# Side-chain swaps in a nanobody against a pyridoxamine 5'-phosphate oxidase domain protein

The target is pyridoxamine 5'-phosphate oxidase N-terminal domain-containing protein.

Target sequence: MTKLDDDARKILEGKNFIFLATVNPDGSPQVTPTWVDTDGHYVLINTAVGRVKHRNVKKNPQVALAITEQGNPYKLVMIKGRVIEEVTGHVAEDHIDKMAKKYTGAEKYQNRRPGEKRVLLKIEPHHVSRMR

Starting nanobody, numbered sequentially along the chain: DVQLVESGGGLVQPGGSLRLSCAASGRIDSRYAMGWFRQAPGKEREFIGAIGGFSGRTYYALSEKGRFTISRDNSKNTLYLQMNSLRPEDTAVYYCAASFFRISEEAEDWDYWGQGTLVTVSS

The two are predicted to dock like this:
Amino acid sequence: MTKLDDDARKILEGKNFIFLATVNPDGSPQVTPTWVDTDGHYVLINTAVGRVKHRNVKKNPQVALAITEQGNPYKLVMIKGRVIEEVTGHVAEDHIDKMAKKYTGAEKYQNRRPGEKRVLLKIEPHHVSRMR
Amino acid sequence: DVQLVESGGGLVQPGGSLRLSCAASGRIDSRYAMGWFRQAPGKEREFIGAIGGFSGRTYYALSEKGRFTISRDNSKNTLYLQMNSLRPEDTAVYYCAASFFRISEEAEDWDYWGQGTLVTVSS
Repeated sequence: MTKLDDDARKILEGKNFIFLATVNPDGSPQVTPTWVDTDGHYVLINTAVGRVKHRNVKKNPQVALAITEQGNPYKLVMIKGRVIEEVTGHVAEDHIDKMAKKYTGAEKYQNRRPGEKRVLLKIEPHHVSRMR
Repeated sequence: DVQLVESGGGLVQPGGSLRLSCAASGRIDSRYAMGWFRQAPGKEREFIGAIGGFSGRTYYALSEKGRFTISRDNSKNTLYLQMNSLRPEDTAVYYCAASFFRISEEAEDWDYWGQGTLVTVSS
């Protein structure tokens, strides 16, 4: 198990956006920016059930991630990893509220669509690299 | 070729304890998430909790009050539910479920199911 070192954890814990790359059914890449969290072992990404990135990792759990420190594009972490678990229900709904507080200051995530279900993706890092 | 077989159900007095087992076979191995649901007469299946395959982490329903503990023995490919301080309201058929890495409170999101084991809590 590749571990997240202190520098990687700090960048992931900050208010930085992470770019998540997933693989489409035809093998082509998709990349999207998103909010990010970590529990010290996994990279945590919250999205909605049925989004392209969610459907992609269901078929192919291999992912790549890139994140830079806000304001310093050369202080970055790149992660090659695998989605090893997804969680729905109150765990995922509470987590997106936590992320809204982290990134916007709001106590609750305010952009839910009617019928939307959140999903929390746990990503195991397999390779962690840095520029600089 | 996939099988989930629950065992350990039965009659128990209020306040008692019971441990349920769910033996998994076929393609269901340590990479799969496994969980417990229950269904009381006339009610929908209710999520109790689950354990992640790769992560090994446990997740419990928000309504869970700490009386139930989920564990897994990967060498035996067996999921357990330890139930303590049982009450008549715990009377239900208890189901084991498995899913490739997905953990959900919704029964329809789980791919494989056992036949269930009956737990009756009565004096």

All structures and binding outcomes described here are computed, not measured.

## CDR3 and CDR2 along a target strand

What does Phe101→Met do in the nanobody's CDR3 loop? The starting design cannot be placed reliably on the target, so Phe101 has no contacts to describe. The variant is far superior by the score and becomes the running best. Met101 rests against target Ile84 and makes a backbone-to-backbone hydrogen bond with Glu86. Its flexible side chain may fit this strand more easily than a rigid ring.

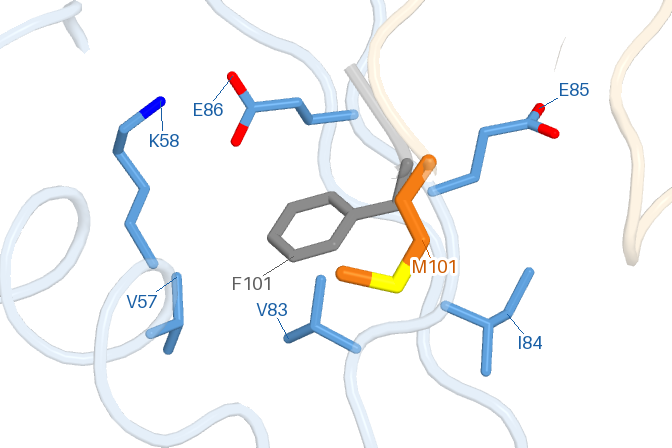
Phe101→Met near target Ile84 and Glu86, with the old side chain gray, the new one orange and target residues blue. Dashes in these pictures mark polar contacts in a single prediction; the text follows the consensus of the predictions, so the two can differ.

How does Gly52→His fare in CDR2, where the glycine just grazes target Glu85? It is far inferior by the score and is dropped. The nanobody no longer has a dependable placement, perhaps because there is no room here for a ring.

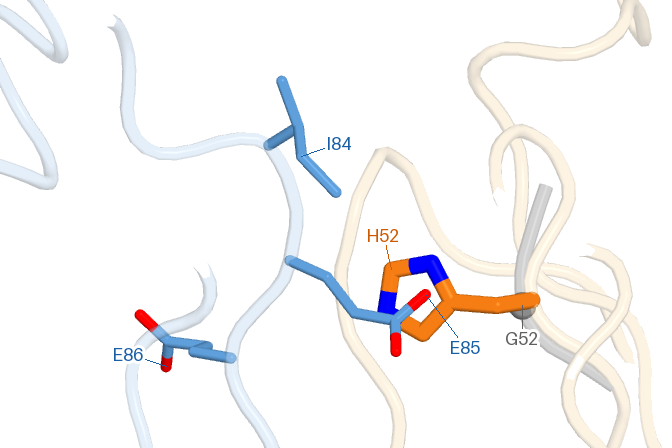
Gly52→His near target Ile84, Glu85 and Glu86, with the variant laid onto the earlier design's pose.

What comes of Ile103→Val in CDR3? The isoleucine lies against target Glu85 and Val87, and its backbone hydrogen-bonds to those of Glu86 and Thr88. The two designs are about level by the score, and Ile103 stays. Valine keeps the backbone bonds and the Val87 contact, which suggests that touching Glu85 from here adds little.

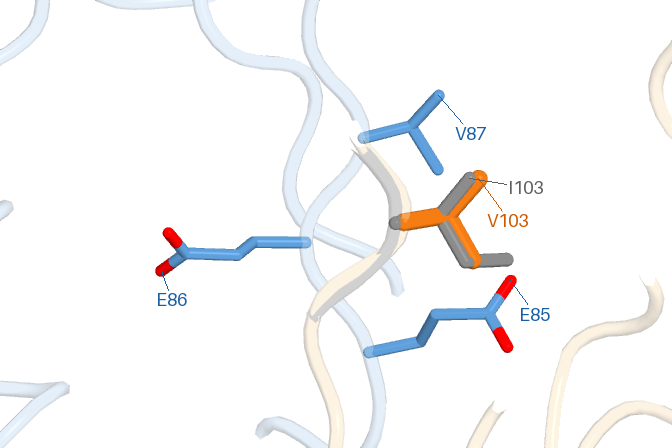
Ile103→Val beside target Glu85, Glu86 and Val87.

## Around the target's Lys122, Ile84 and Tyr42

What happens with Arg57→Ser in CDR2, where the arginine sits near target Lys122? By the score this variant is superior, and it becomes the running best. Ser57 hydrogen-bonds to Lys122, so the gain probably comes from replacing repulsion between positive charges with a polar partnership.

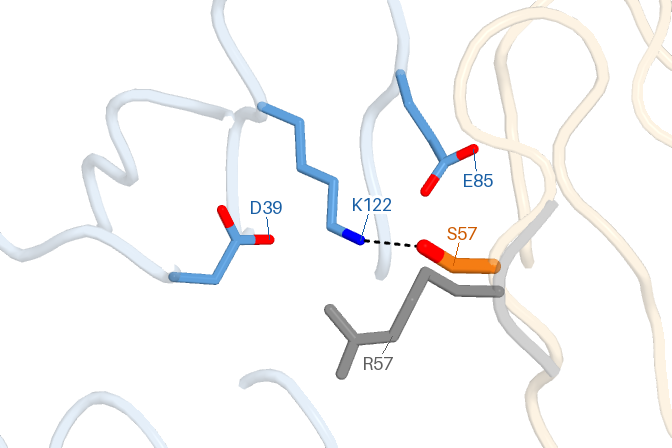
Arg57→Ser with target Asp39, Glu85 and Lys122.

With Ser57 in place, what does Met101→Phe do? The methionine contacts target Ile84 and bonds to the Glu86 backbone. The reversal is far inferior by the score, so Met101 remains. Phenylalanine keeps that bond and spreads across target Val83, Ile84, Glu85 and Glu86, while binder Glu105 gains contact with target His90. These broader contacts do not explain the loss.

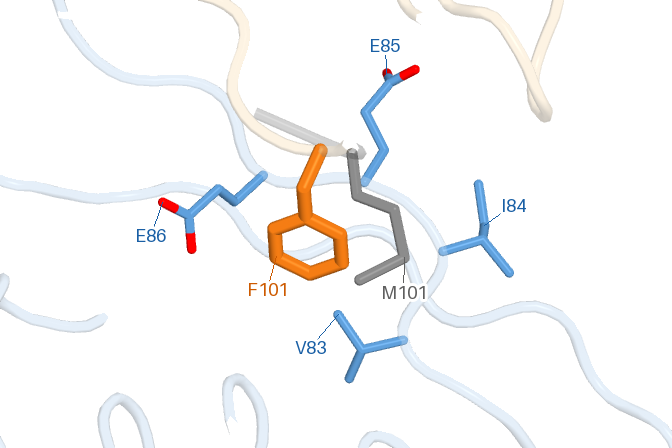
Met101→Phe alongside target Val83, Ile84, Glu85 and Glu86.

How does Ser55→Asn compare? This CDR2 serine leans on Tyr42, in a target loop, and hydrogen-bonds to target Glu85. The swap proves far inferior by the score and is set aside. Asn55 still touches Tyr42 but now bonds to it instead of Glu85. Binder Gly53 gains a backbone bond to that glutamate, apparently a poor substitute for the serine's.

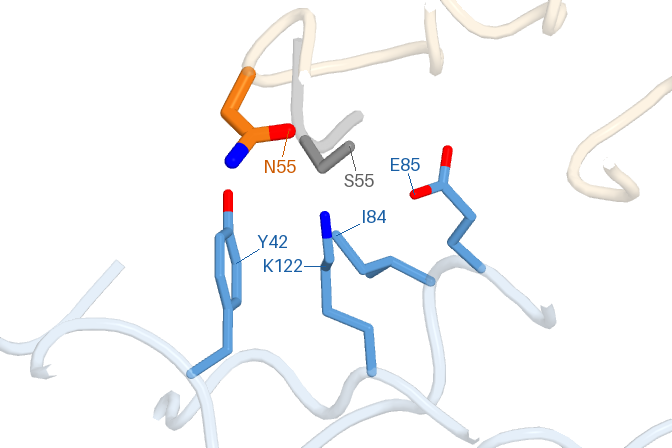
Ser55→Asn among target Tyr42, Ile84, Glu85 and Lys122.

What about Phe54→Lys in CDR2, where the ring rests on target Ile84? The result is superior by the score, and Lys54 joins Met101 and Ser57 in the running best. Lysine retains the Ile84 contact and adds a salt bridge to target Glu124. Its hydrocarbon stem likely stands in for the ring while its charged tip reaches the acid.

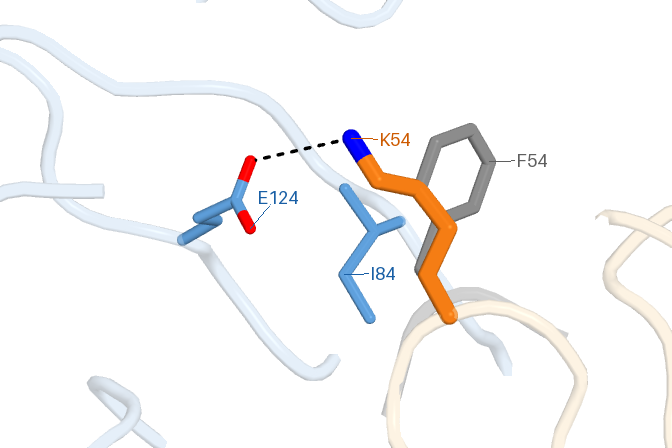
Phe54→Lys with target Ile84 and Glu124.

## The loops flanking the target's Glu85

What follows from Ile103→Phe? Isoleucine sits against target Glu85 and Val87, with backbone bonds to Glu86 and Thr88. This design is far inferior by the score and is not kept. No trustworthy binding arrangement emerges, possibly because the ring cannot fit where the smaller isoleucine and valine let the backbones pair.

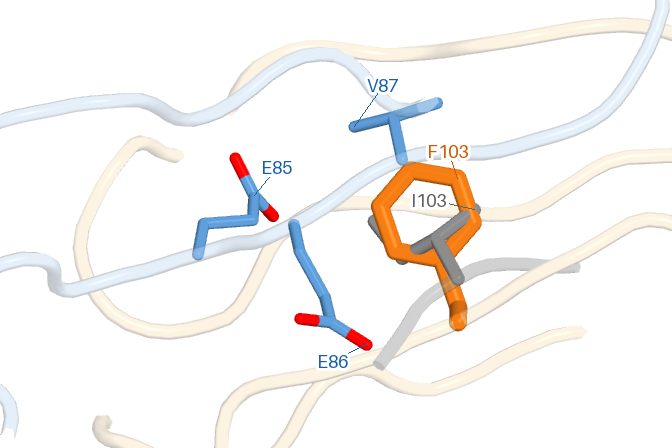
Ile103→Phe near target Glu85, Glu86 and Val87.

How does Ser57→Met turn out, given the serine's hydrogen bond to target Lys122? It is inferior by the score, and serine stays. Methionine only brushes the lysine, and the missing polar bond is the likely cost.

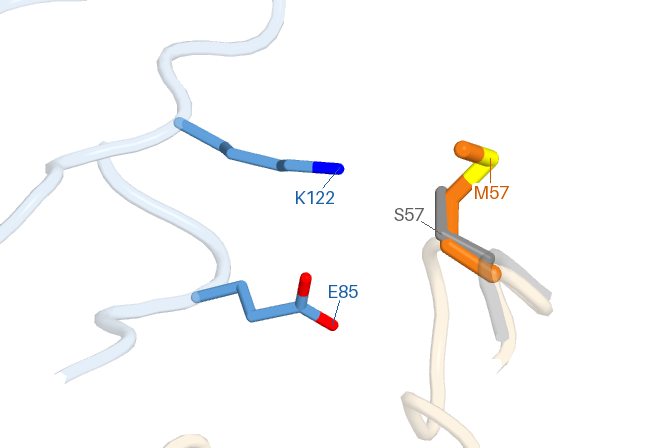
Ser57→Met beside target Glu85 and Lys122.

What does Gly53→His change in CDR2? The glycine makes only faint contact with target Glu85. By the score the variant is inferior, leaving the running best unchanged. His53 finds no lasting partner, and binder Lys54 loses its contact with target Ile84. A side chain here may reshape the loop at its neighbor's expense.

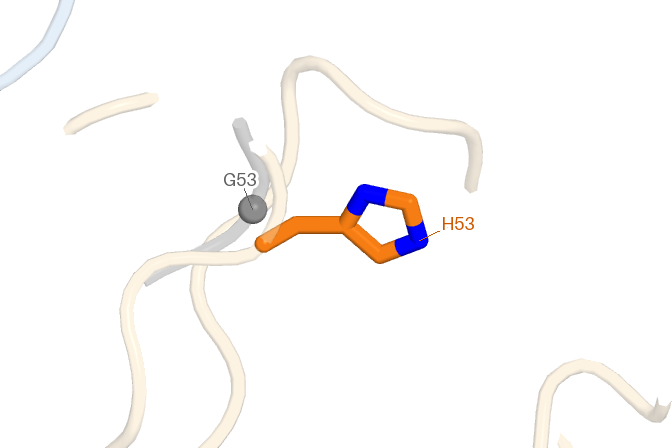
Gly53→His, with no target residue close enough to be drawn.

How does Met101→Phe fare now that Lys54 is present? Methionine again touches target Ile84 and pairs with the Glu86 backbone. In this trial phenylalanine is inferior by the score, and Met101 is retained. The ring covers target Val83 through Glu86 with the backbone bond intact, as before. It may impose a strain that the contacts do not reveal.

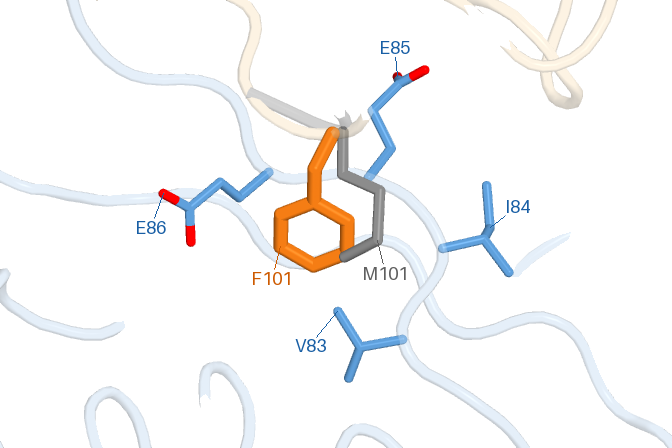
Met101→Phe with target Val83, Ile84, Glu85 and Glu86.

What is the effect of Ser55→Lys, replacing a residue that touches target Tyr42 and bonds to Glu85? The design is far inferior by the score and is discarded. Lys55 merely skims Tyr42 and forms no salt bridge with Glu85. Binder Lys54 also stops resting on target Ile84, as does binder Tyr59 on target Glu85, suggesting that the long side chain unsettles CDR2.

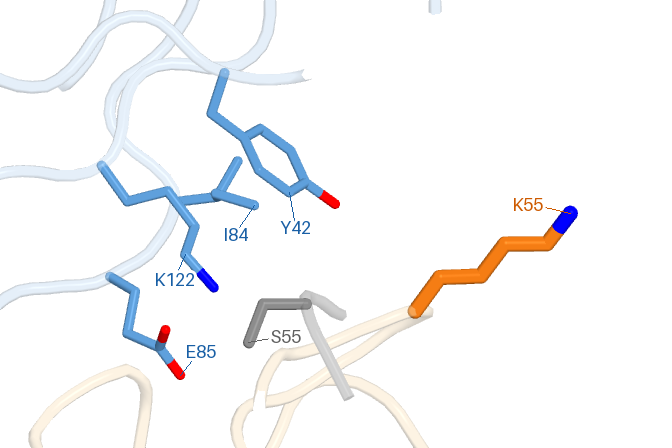
Ser55→Lys among target Tyr42, Ile84, Glu85 and Lys122.

What does Ile103→Val do alongside Lys54 and Ser57? Isoleucine still meets target Glu85 and Val87 and pairs with the backbones of Glu86 and Thr88. The score is again essentially unchanged, so Ile103 carries on. Valine gives up only the Glu85 contact, implying that either branched side chain serves.

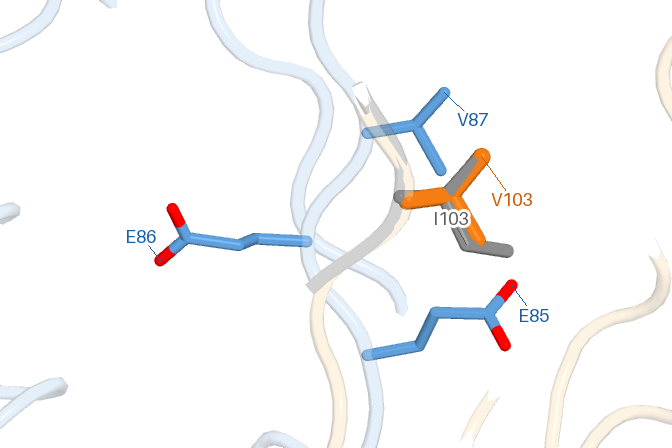
Ile103→Val next to target Glu85, Glu86 and Val87.

## The target's Tyr42 and Thr88 loops and the nearby helix

Where does Ser55→Arg lead? Serine contacts target Tyr42 and hydrogen-bonds to Glu85. Arginine is far inferior by the score and is not adopted. It makes only glancing contact with target His41, Tyr42 and Lys122. Binder Gly53 gains a backbone bond to target Glu85, but binder Tyr59 loses both its bond and its packing there, and binder Ser57 loses its bond to target Lys122. The extra bulk probably pries this polar network apart.

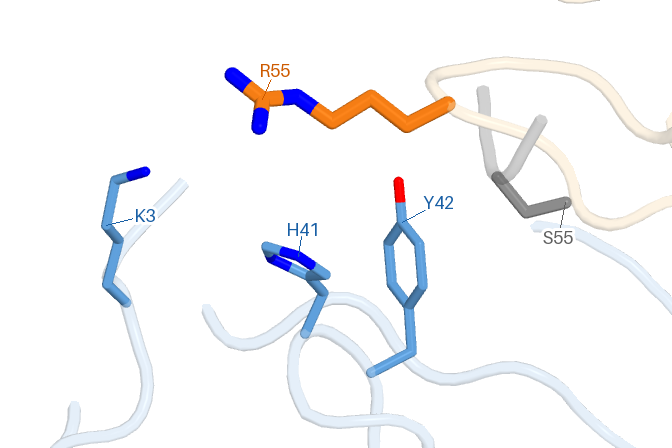
Ser55→Arg near target Lys3, His41 and Tyr42, with the old binder laid onto the new pose.

What results from Ser104→His in CDR3, where serine hydrogen-bonds to target Thr88? By the score it is far inferior, and Ser104 stays. Histidine also bonds to Thr88 and presses against it as well, so the contacts leave the drop unexplained.

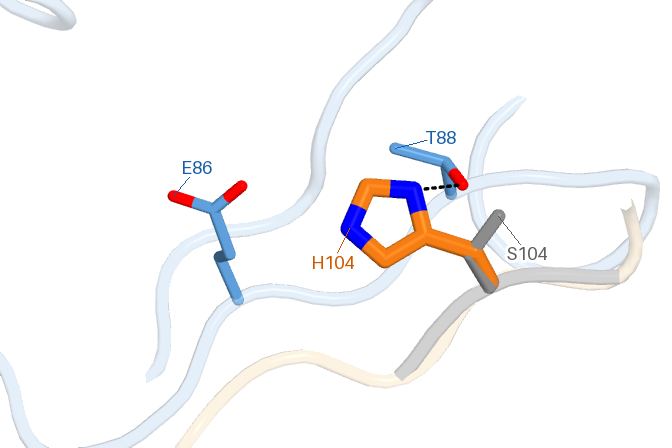
Ser104→His beside target Glu86 and Thr88.

How does Ser55→Met perform in place of the serine that lies on target Tyr42 and bonds to Glu85? It comes out far inferior by the score and is dropped. Met55 rests on target His41 and makes a backbone hydrogen bond to Tyr42, while binder Gly53 gains one to target Glu85. However, binder Lys54 leaves target Ile84, and binder Ser57 and Tyr59 lose their respective bonds to target Lys122 and Glu85. A larger residue again seems to displace its neighbors.

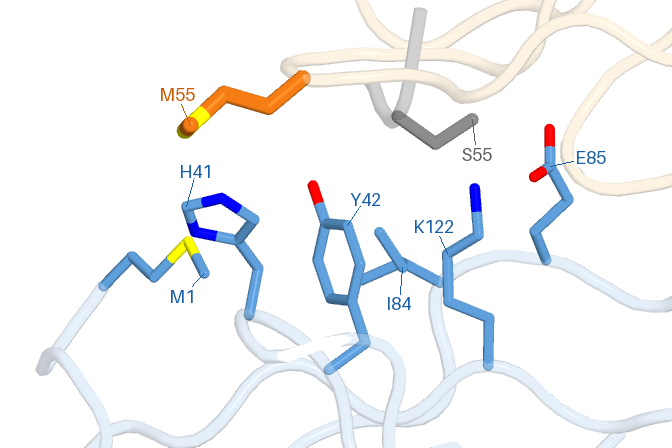
Ser55→Met among target His41, Tyr42, Ile84, Glu85 and Lys122.

What does Tyr59→Met do in CDR2? The tyrosine hydrogen-bonds to target Glu85 and Lys122 and lies against Glu85, Val87 and Val91. The variant is inferior by the score, so tyrosine is kept. Met59 touches only His90 and Val91 in the target helix. Lacking the ring and hydroxyl, it presumably cannot combine strand packing with polar bonds.

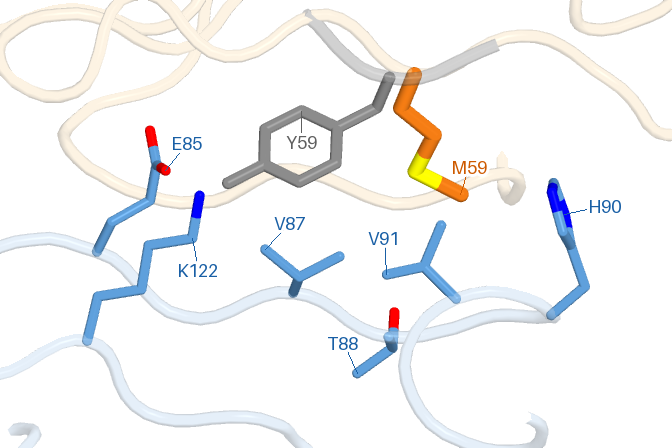
Tyr59→Met with target Glu85, Val87, His90, Val91 and Lys122.

## The whole interface

Which design is best overall? It carries Phe54→Lys + Arg57→Ser + Phe101→Met, is far superior to the start by the score, and has a confidently predicted interface.

Its sequence: DVQLVESGGGLVQPGGSLRLSCAASGRIDSRYAMGWFRQAPGKEREFIGAIGGKSGSTYYALSEKGRFTISRDNSKNTLYLQMNSLRPEDTAVYYCAASFMRISEEAEDWDYWGQGTLVTVSS

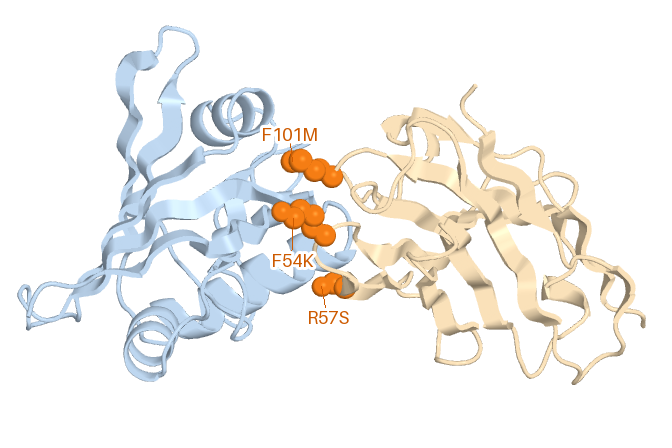
The final complex, with the target pale blue, the binder pale orange and side chains that differ from the start as orange spheres.

What does this target want from a binder? The predictions favor a CDR3 that pairs its backbone with target Glu86 and Thr88. That segment does best with flexible methionine at binder position 101, against target Ile84, and isoleucine or valine at 103, against target Val87. Serine is preferred over histidine at 104. Binder Tyr60, Leu62 and Glu105 also engage target His90, though no trial varies them.

In CDR2, the predictions favor a polar network: small Ser55 bonded to target Glu85, neutral Ser57 bonded to target Lys122, and Tyr59 bonded to both. Lysine suits binder position 54, where it can lie on target Ile84 and reach Glu124.

They disfavor histidine in place of binder glycines 52 and 53, phenylalanine at 101 or 103, arginine or methionine at 57, and every larger residue tried at 55. Extra contact alone does not improve predicted binding here, and the favored side chains fit compactly or meet a polar partner without disturbing their neighbors.